Scientist: The target is the bacterial ATP-dependent Clp protease adapter protein ClpS, with this sequence: MSGIVSNQGEVVPQTEESVEPREPEEYRVILLNDDFTTMEFVVSVLMTIFHKSLPEATKIMVDVHRKGKGIVGEYSYDIAATKINQVHGLARQMGFPLKCTMEKV

The starting binder is a nanobody, numbered sequentially along its chain: EVQLLESGGGEVQPGGSLRLSCAASGFTSDHYIDSWYRQAPGKQREWVSIILPLDVTNYAESVKGRFTISRDNAKNTLYLQMSSLRAEDTAVYYCARLDVDNSPSIGPDDFNYWGQGTLVTVKP

The predicted pose of the binder on its target:
Amino acid sequence: MSGIVSNQGEVVPQTEESVEPREPEEYRVILLNDDFTTMEFVVSVLMTIFHKSLPEATKIMVDVHRKGKGIVGEYSYDIAATKINQVHGLARQMGFPLKCTMEKV
Amino acid sequence: EVQLLESGGGEVQPGGSLRLSCAASGFTSDHYIDSWYRQAPGKQREWVSIILPLDVTNYAESVKGRFTISRDNAKNTLYLQMSSLRAEDTAVYYCARLDVDNSPSIGPDDFNYWGQGTLVTVKP
């Protein structure tokens, strides 16, 4: 069964999130420093997966390097989890141990 | 309106070299992730190499040290320099592009533009 997820006008029922929205931007996504991931790859991840401009990505990369971690942005849980998986998948494909995590805001 | 067009394939002796090109036209975004894939007869298509913004690259283990991916943004052209070619490198080679600014997903399965392929044959 393919994962055909369609919003074909499903009347969103009274699911908990429709009445009490709990999902928007509750999680801070964070990149962690390590001794092996290159600065260029960190910038490239931020530009691609997180759609940051080069100046913004560079600022976050500097924070990762100087402070040991950099705050990327805030997302709902599902989006943060997806972004984290994308970071790890791309990093491992490129041979880097870069770690991305989230914390509740 | 957008197109990727491979060229440079052909027949080559073992140990030989070829340079593949992939001309991109009609693309208007600022950021792309580009890749080469290949498909040998009767086999699944397999990843060969990738290049990210700021020219961050990697290669499948089977081609490391023999193949080099590069691109010339001024000419909108992706390259694969292949050397020390072996019989097992015989395949149709495809370039693929992910348009970062217009893609909802960024990952190995998210390439949304593909060329038609160019055949590389390594003869005994």

All structures and binding effects here are computed estimates, with no experimental test behind them.

What does Val56→Ile do in the binder's CDR2?

Colleague: It is predicted to weaken binding. In the parent, meaning the best design so far, Val56 rests against the target's Glu40, Phe41 and Met94. The mutant has no reliable modeled placement, so its contacts are unknown. Isoleucine is just one carbon larger, which suggests there is little room to spare. Valine stays.

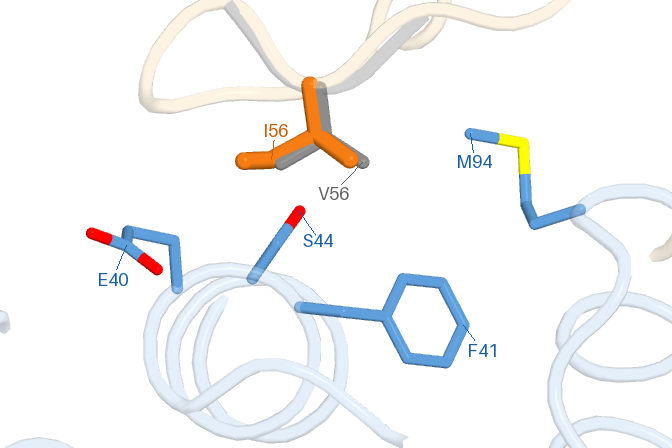
Val56→Ile is shown with the old side chain in gray, the new one in orange, and target residues Glu40, Phe41, Ser44 and Met94 in blue. Here and below, any dashes link polar atoms that lie close in one sampled model; the description keeps to bonds found in a majority of the models.

Scientist: What about Pro53→His, in the same loop?

Colleague: That mutation is expected to reduce affinity. Pro53 touches target Thr48, and its backbone hydrogen-bonds to target Ser44. With histidine, the binding arrangement becomes uncertain. Proline's ring restricts the backbone, so it may hold the loop in a shape that suits this target helix.

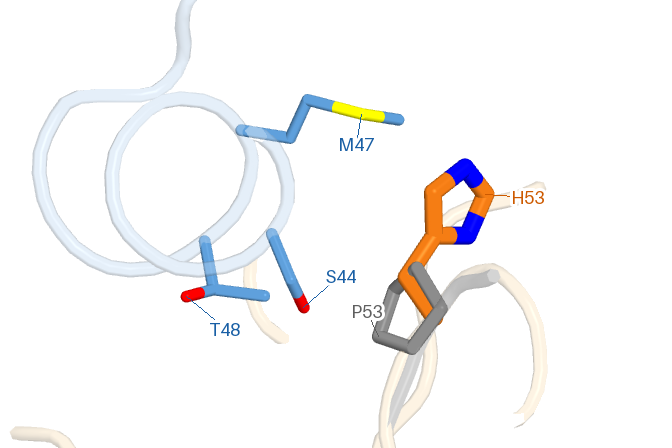
Pro53→His is overlaid on the parent's pose beside target Ser44, Met47 and Thr48.

Scientist: And the next binder residue, with Leu54→Asn?

Colleague: This mutant is predicted to bind more weakly. The binder's Leu54 makes a hydrophobic contact with target Val43, and the asparagine version cannot be placed with confidence. A shorter, polar amide is probably a poor partner for valine's methyl groups.

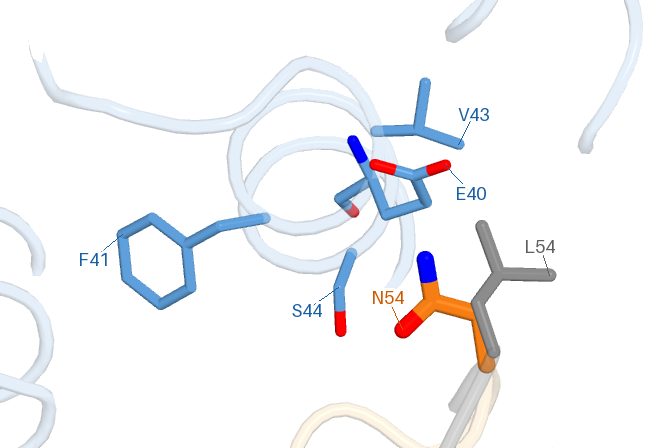
The binder's Leu54→Asn is superimposed on the parent near target Glu40, Phe41, Val43 and Ser44.

Scientist: Over in CDR3, how does Pro108→His fare?

Colleague: It is expected to hurt. Pro108 lies against target Gln93, while the mutant gives no dependable picture of the interface. Losing either that contact or proline's stiffening of the loop could be responsible.

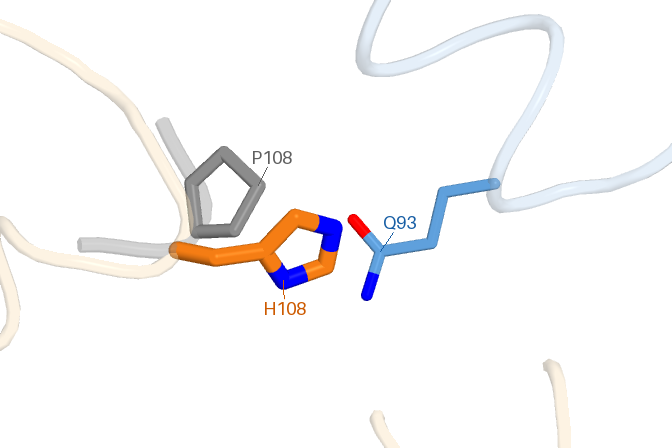
Pro108→His is laid onto the parent's pose next to target Gln93.

Scientist: What happens with Leu52→Val in CDR2?

Colleague: Binding is predicted to stay about the same. Leu52 reaches the target's Phe41, Ser44, Leu90 and Met94, whereas the shorter valine retains only Met94. The contacts don't explain why that loss costs so little, though the side chain does remain hydrophobic. With no gain, the parent keeps leucine.

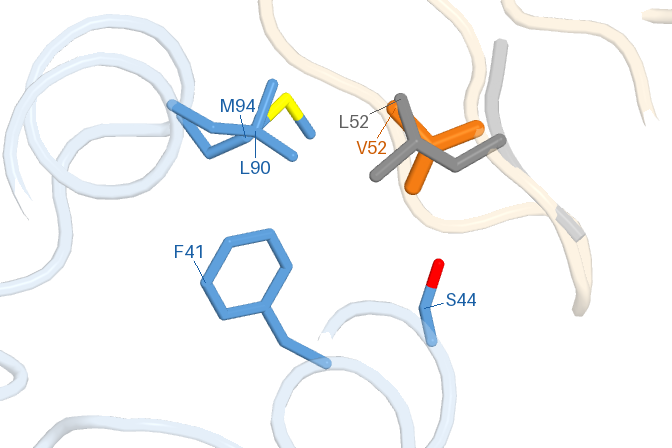
Leu52→Val appears among target Phe41, Ser44, Leu90 and Met94.

Scientist: And Asn58→His, farther along CDR2?

Colleague: It is predicted to destabilize the complex. Asn58 hydrogen-bonds to the backbone of target Gln93 and leans on Met94. Where the mutant would sit is unclear. Histidine can form hydrogen bonds too, but its larger ring may not offer the distance and angle that a backbone partner requires.

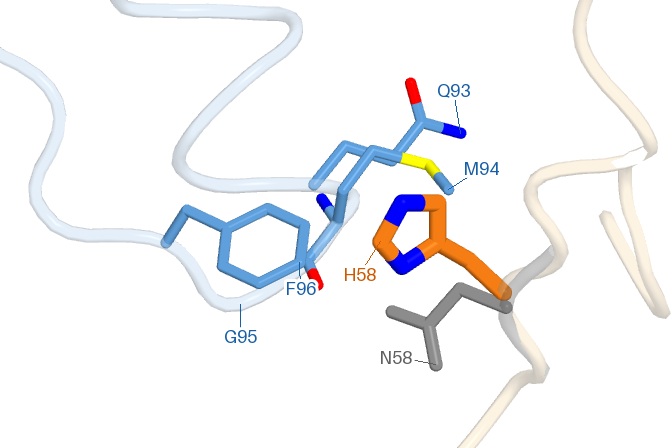
Asn58→His is overlaid on the parent alongside target Gln93, Met94, Gly95 and Phe96.

Scientist: Back at binder position 56, what does Val56→His do?

Colleague: This mutation is expected to reduce affinity. No trustworthy arrangement emerges to replace valine's contacts with target Glu40, Phe41 and Met94. Isoleucine and histidine differ in polarity but are both bigger than valine, so size is a plausible shared problem.

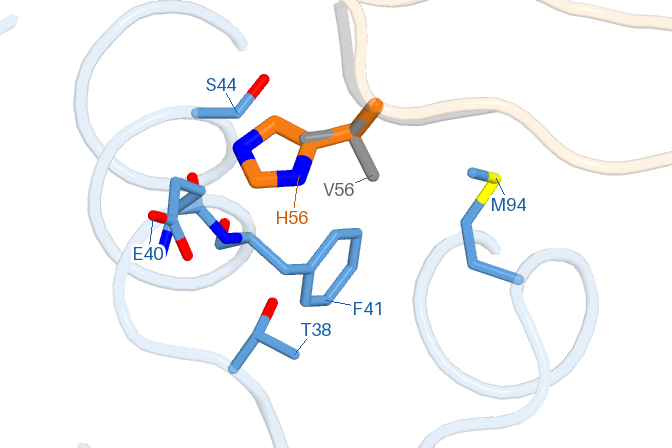
Val56→His is set onto the parent's pose near target Glu40, Phe41 and Met94.

Scientist: How about Leu54→Arg in the binder?

Colleague: Arginine there is predicted to weaken binding. The mutant's position is too uncertain to say whether anything replaces leucine's contact with target Val43. Target Glu40 is nearby, but an opposite charge in the neighborhood does not guarantee a useful salt bridge. Taken with asparagine, this suggests a preference for a nonpolar side chain.

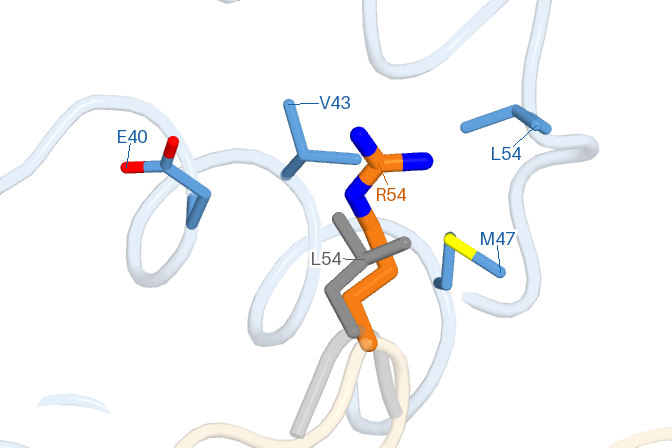
The binder's Leu54→Arg is superimposed on the parent beside the target's Glu40, Val43, Met47 and its own Leu54.

Scientist: What does Ile33→Leu do in CDR1?

Colleague: It is predicted to strengthen binding greatly, and this mutant becomes the parent. Ile33 touches target Thr48, and leucine keeps that contact while also reaching Leu90 on another target helix. Elsewhere, binder His31 now meets target Thr48 and His51, and binder Val100 gains target Ile49. Leucine has the same atoms as isoleucine but branches farther from the backbone, which may let it bridge the helices and help the neighboring loops settle.

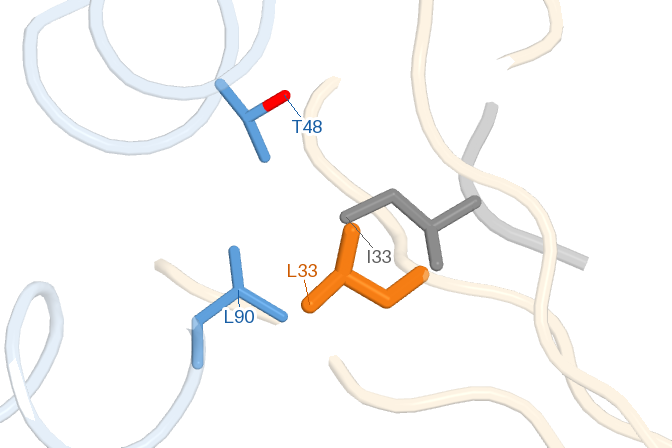
Ile33→Leu is shown with target Thr48 and Leu90.

Scientist: With Leu33 in place, what comes of Pro53→Leu?

Colleague: That mutant is predicted to bind far more weakly. In this parent, Pro53 nestles against target Ser44 and Thr48, but leucine leaves the complex without a convincing model. Since histidine also falls short, the likelier issue is extra bulk or the missing ring, rather than polarity.

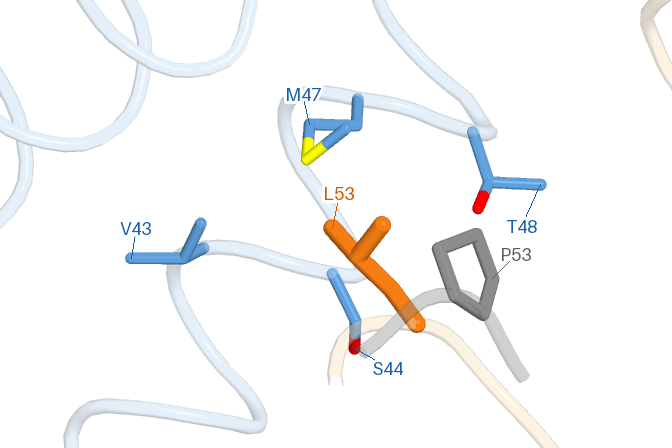
Pro53→Leu is overlaid on the parent near target Val43, Ser44, Met47 and Thr48.

Scientist: And His31→Met in CDR1?

Colleague: It is expected to hurt badly. His31 lies against target Thr48 and His51, and no firm contacts can be assigned to methionine. A flexible thioether chain may be unable to stand in for a flat ring with polar nitrogens.

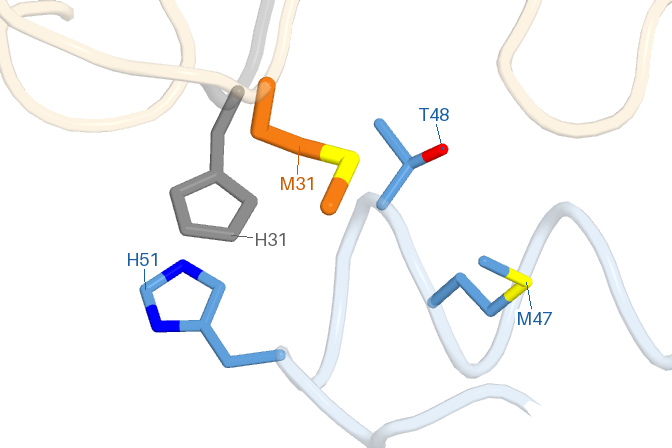
His31→Met is laid onto the parent's pose by target Met47, Thr48 and His51.

Scientist: How does Val56→His behave in the Leu33 parent?

Colleague: Here it is predicted to destabilize the complex severely. Val56 now contacts target Glu40 and Phe41, and the histidine mutant again lacks a well-defined placement. The improvement in CDR1 apparently does nothing to accommodate a ring at this spot.

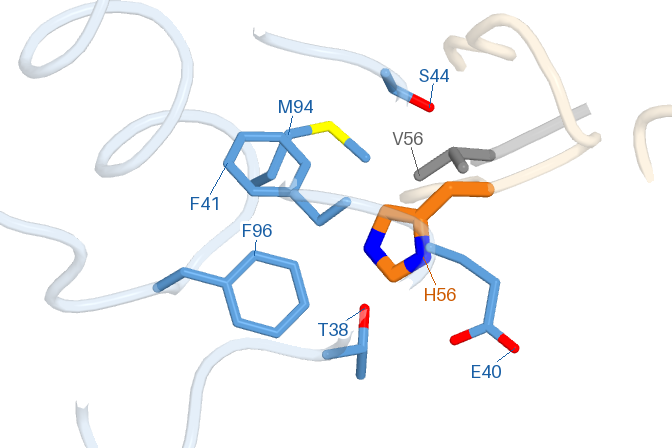
Val56→His appears with target residues including Glu40, Phe41, Met94 and Phe96.

Scientist: What about Pro53→Val?

Colleague: It is expected to reduce affinity sharply. Proline's contacts with target Ser44 and Thr48 give way to an unresolved interface. Valine is close to proline in size, so bulk alone is an unlikely explanation. Histidine, leucine and valine all lack the ring that closes onto the backbone, which points to proline's shape and rigidity.

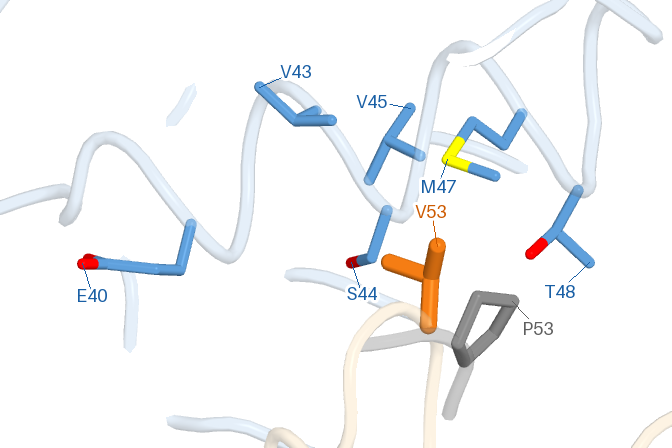
Pro53→Val is superimposed on the parent beside target residues including Ser44, Met47 and Thr48.

Scientist: What is the effect of Ile50→Tyr, at the start of CDR2?

Colleague: Affinity is expected to be essentially unchanged. Ile50 only grazes target Gln93 and Met94, while tyrosine sits against both and hydrogen-bonds to Gln93. The added contacts bring no clear benefit, perhaps because the polar groups give up bonds with water to pair up. Isoleucine is retained.

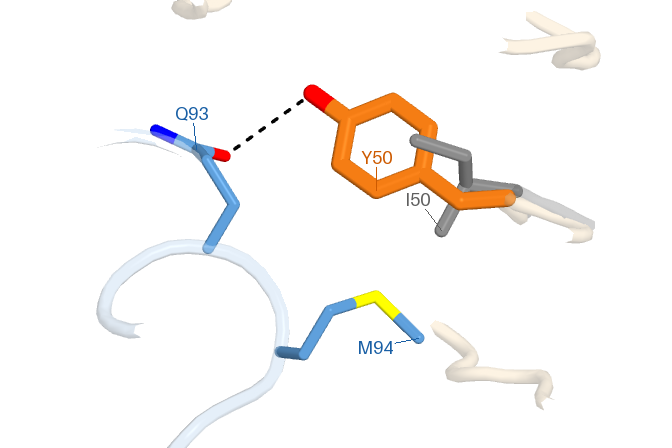
Ile50→Tyr is shown next to target Gln93 and Met94.

Scientist: And Asp110→Ser in CDR3?

Colleague: This mutation is expected to enhance affinity, and it joins Leu33 in the new parent. Neither aspartate nor serine makes a lasting contact with the target, so direct contacts don't explain the result. Removing a negative charge might alter the loop's conformation or longer-range electrostatics, but that is conjecture.

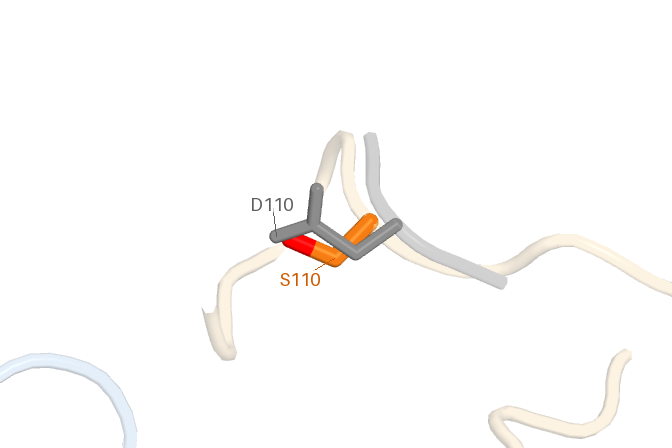
Asp110→Ser is shown with no target residue near enough to be drawn.

Scientist: With both mutations carried forward, what does Pro53→Leu do?

Colleague: It is again predicted to weaken binding greatly. In this parent, the backbone of Pro53 hydrogen-bonds to target Ser44, and the mutant cannot be reliably positioned. Proline's modeled contacts vary between parents while the preference for it persists, which fits a role in shaping the loop.

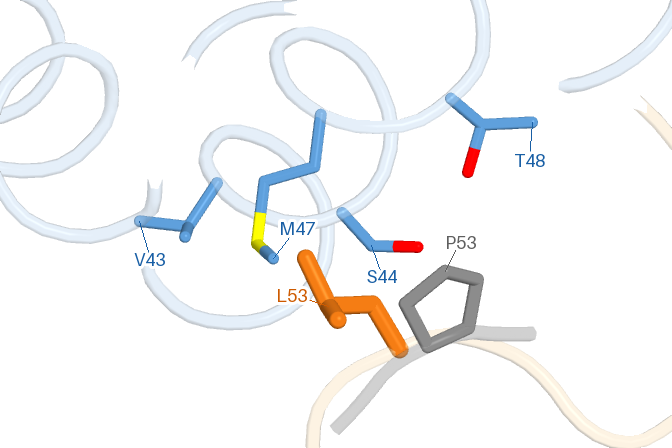
Pro53→Leu is set onto the Ser110 parent's pose near target Val43, Ser44, Met47 and Thr48.

Scientist: How does Ser105→Gly in CDR3 turn out?

Colleague: It is predicted to bind about as tightly as the parent. Serine and glycine both just brush target Asn85 and Gln86, suggesting that the hydroxyl contributes little. Binder Pro53 picks up a contact with target Thr48, without evident benefit, so serine stays.

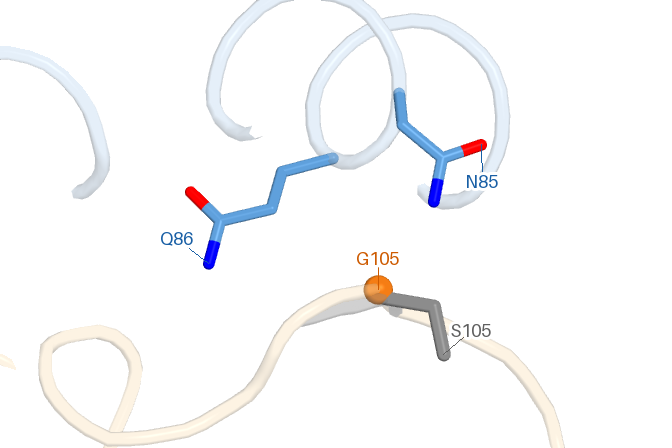
Ser105→Gly appears beside target Asn85 and Gln86.

Scientist: Which design comes out best overall?

Colleague: The Ile33→Leu/Asp110→Ser mutant, which has a confidently modeled interface and is predicted to bind far more tightly than the starting nanobody. Its sequence is: EVQLLESGGGEVQPGGSLRLSCAASGFTSDHYLDSWYRQAPGKQREWVSIILPLDVTNYAESVKGRFTISRDNAKNTLYLQMSSLRAEDTAVYYCARLDVDNSPSIGPDSFNYWGQGTLVTVKP

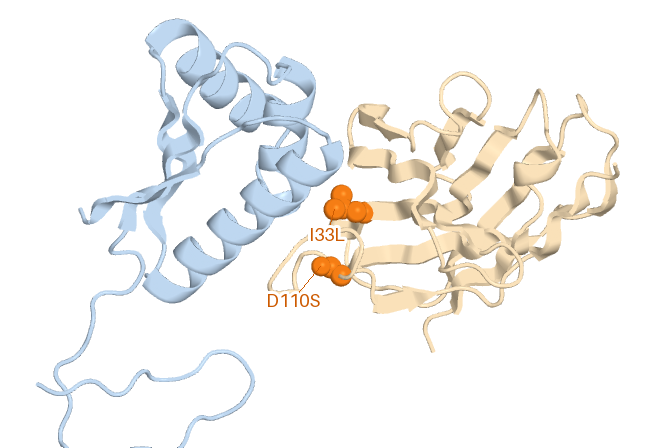
The whole final complex is shown with the target in pale blue, the binder in pale orange, and the Ile33→Leu/Asp110→Ser side chains as orange spheres.

Scientist: So what does this target want from a binder?

Colleague: The predictions favor closely fitted nonpolar side chains across its helices, supported by hydrogen bonds. In CDR1, that means leucine at 33 to span target Thr48 and Leu90, and histidine at 31, which hydrogen-bonds to target His51 in the final model. In CDR2, they favor proline at 53 by target Ser44, hydrophobic leucine at 54 against the target's Val43 and Leu54, compact valine at 56 by target Glu40 and Phe41, and asparagine at 58 for the backbone of target Gln93. Binder positions 50 and 52, both near target Met94, are more forgiving, accepting tyrosine and valine respectively.

In CDR3, Val100 and Ile106 cover target Ile49, Asp101 hydrogen-bonds to target His51, and the backbone at 100, 103 and 104 bonds to target Asn85 or Gln86, though no mutant probes those positions. Proline is preferred to histidine at 108, and serine to aspartate at 110, away from direct contact.

The predictions argue against replacing Pro53 or His31, enlarging Val56, putting histidine at 58, or making binder position 54 polar or charged. They also suggest that simply adding contacts is no assurance of a gain, whereas a small change in side-chain shape can matter greatly.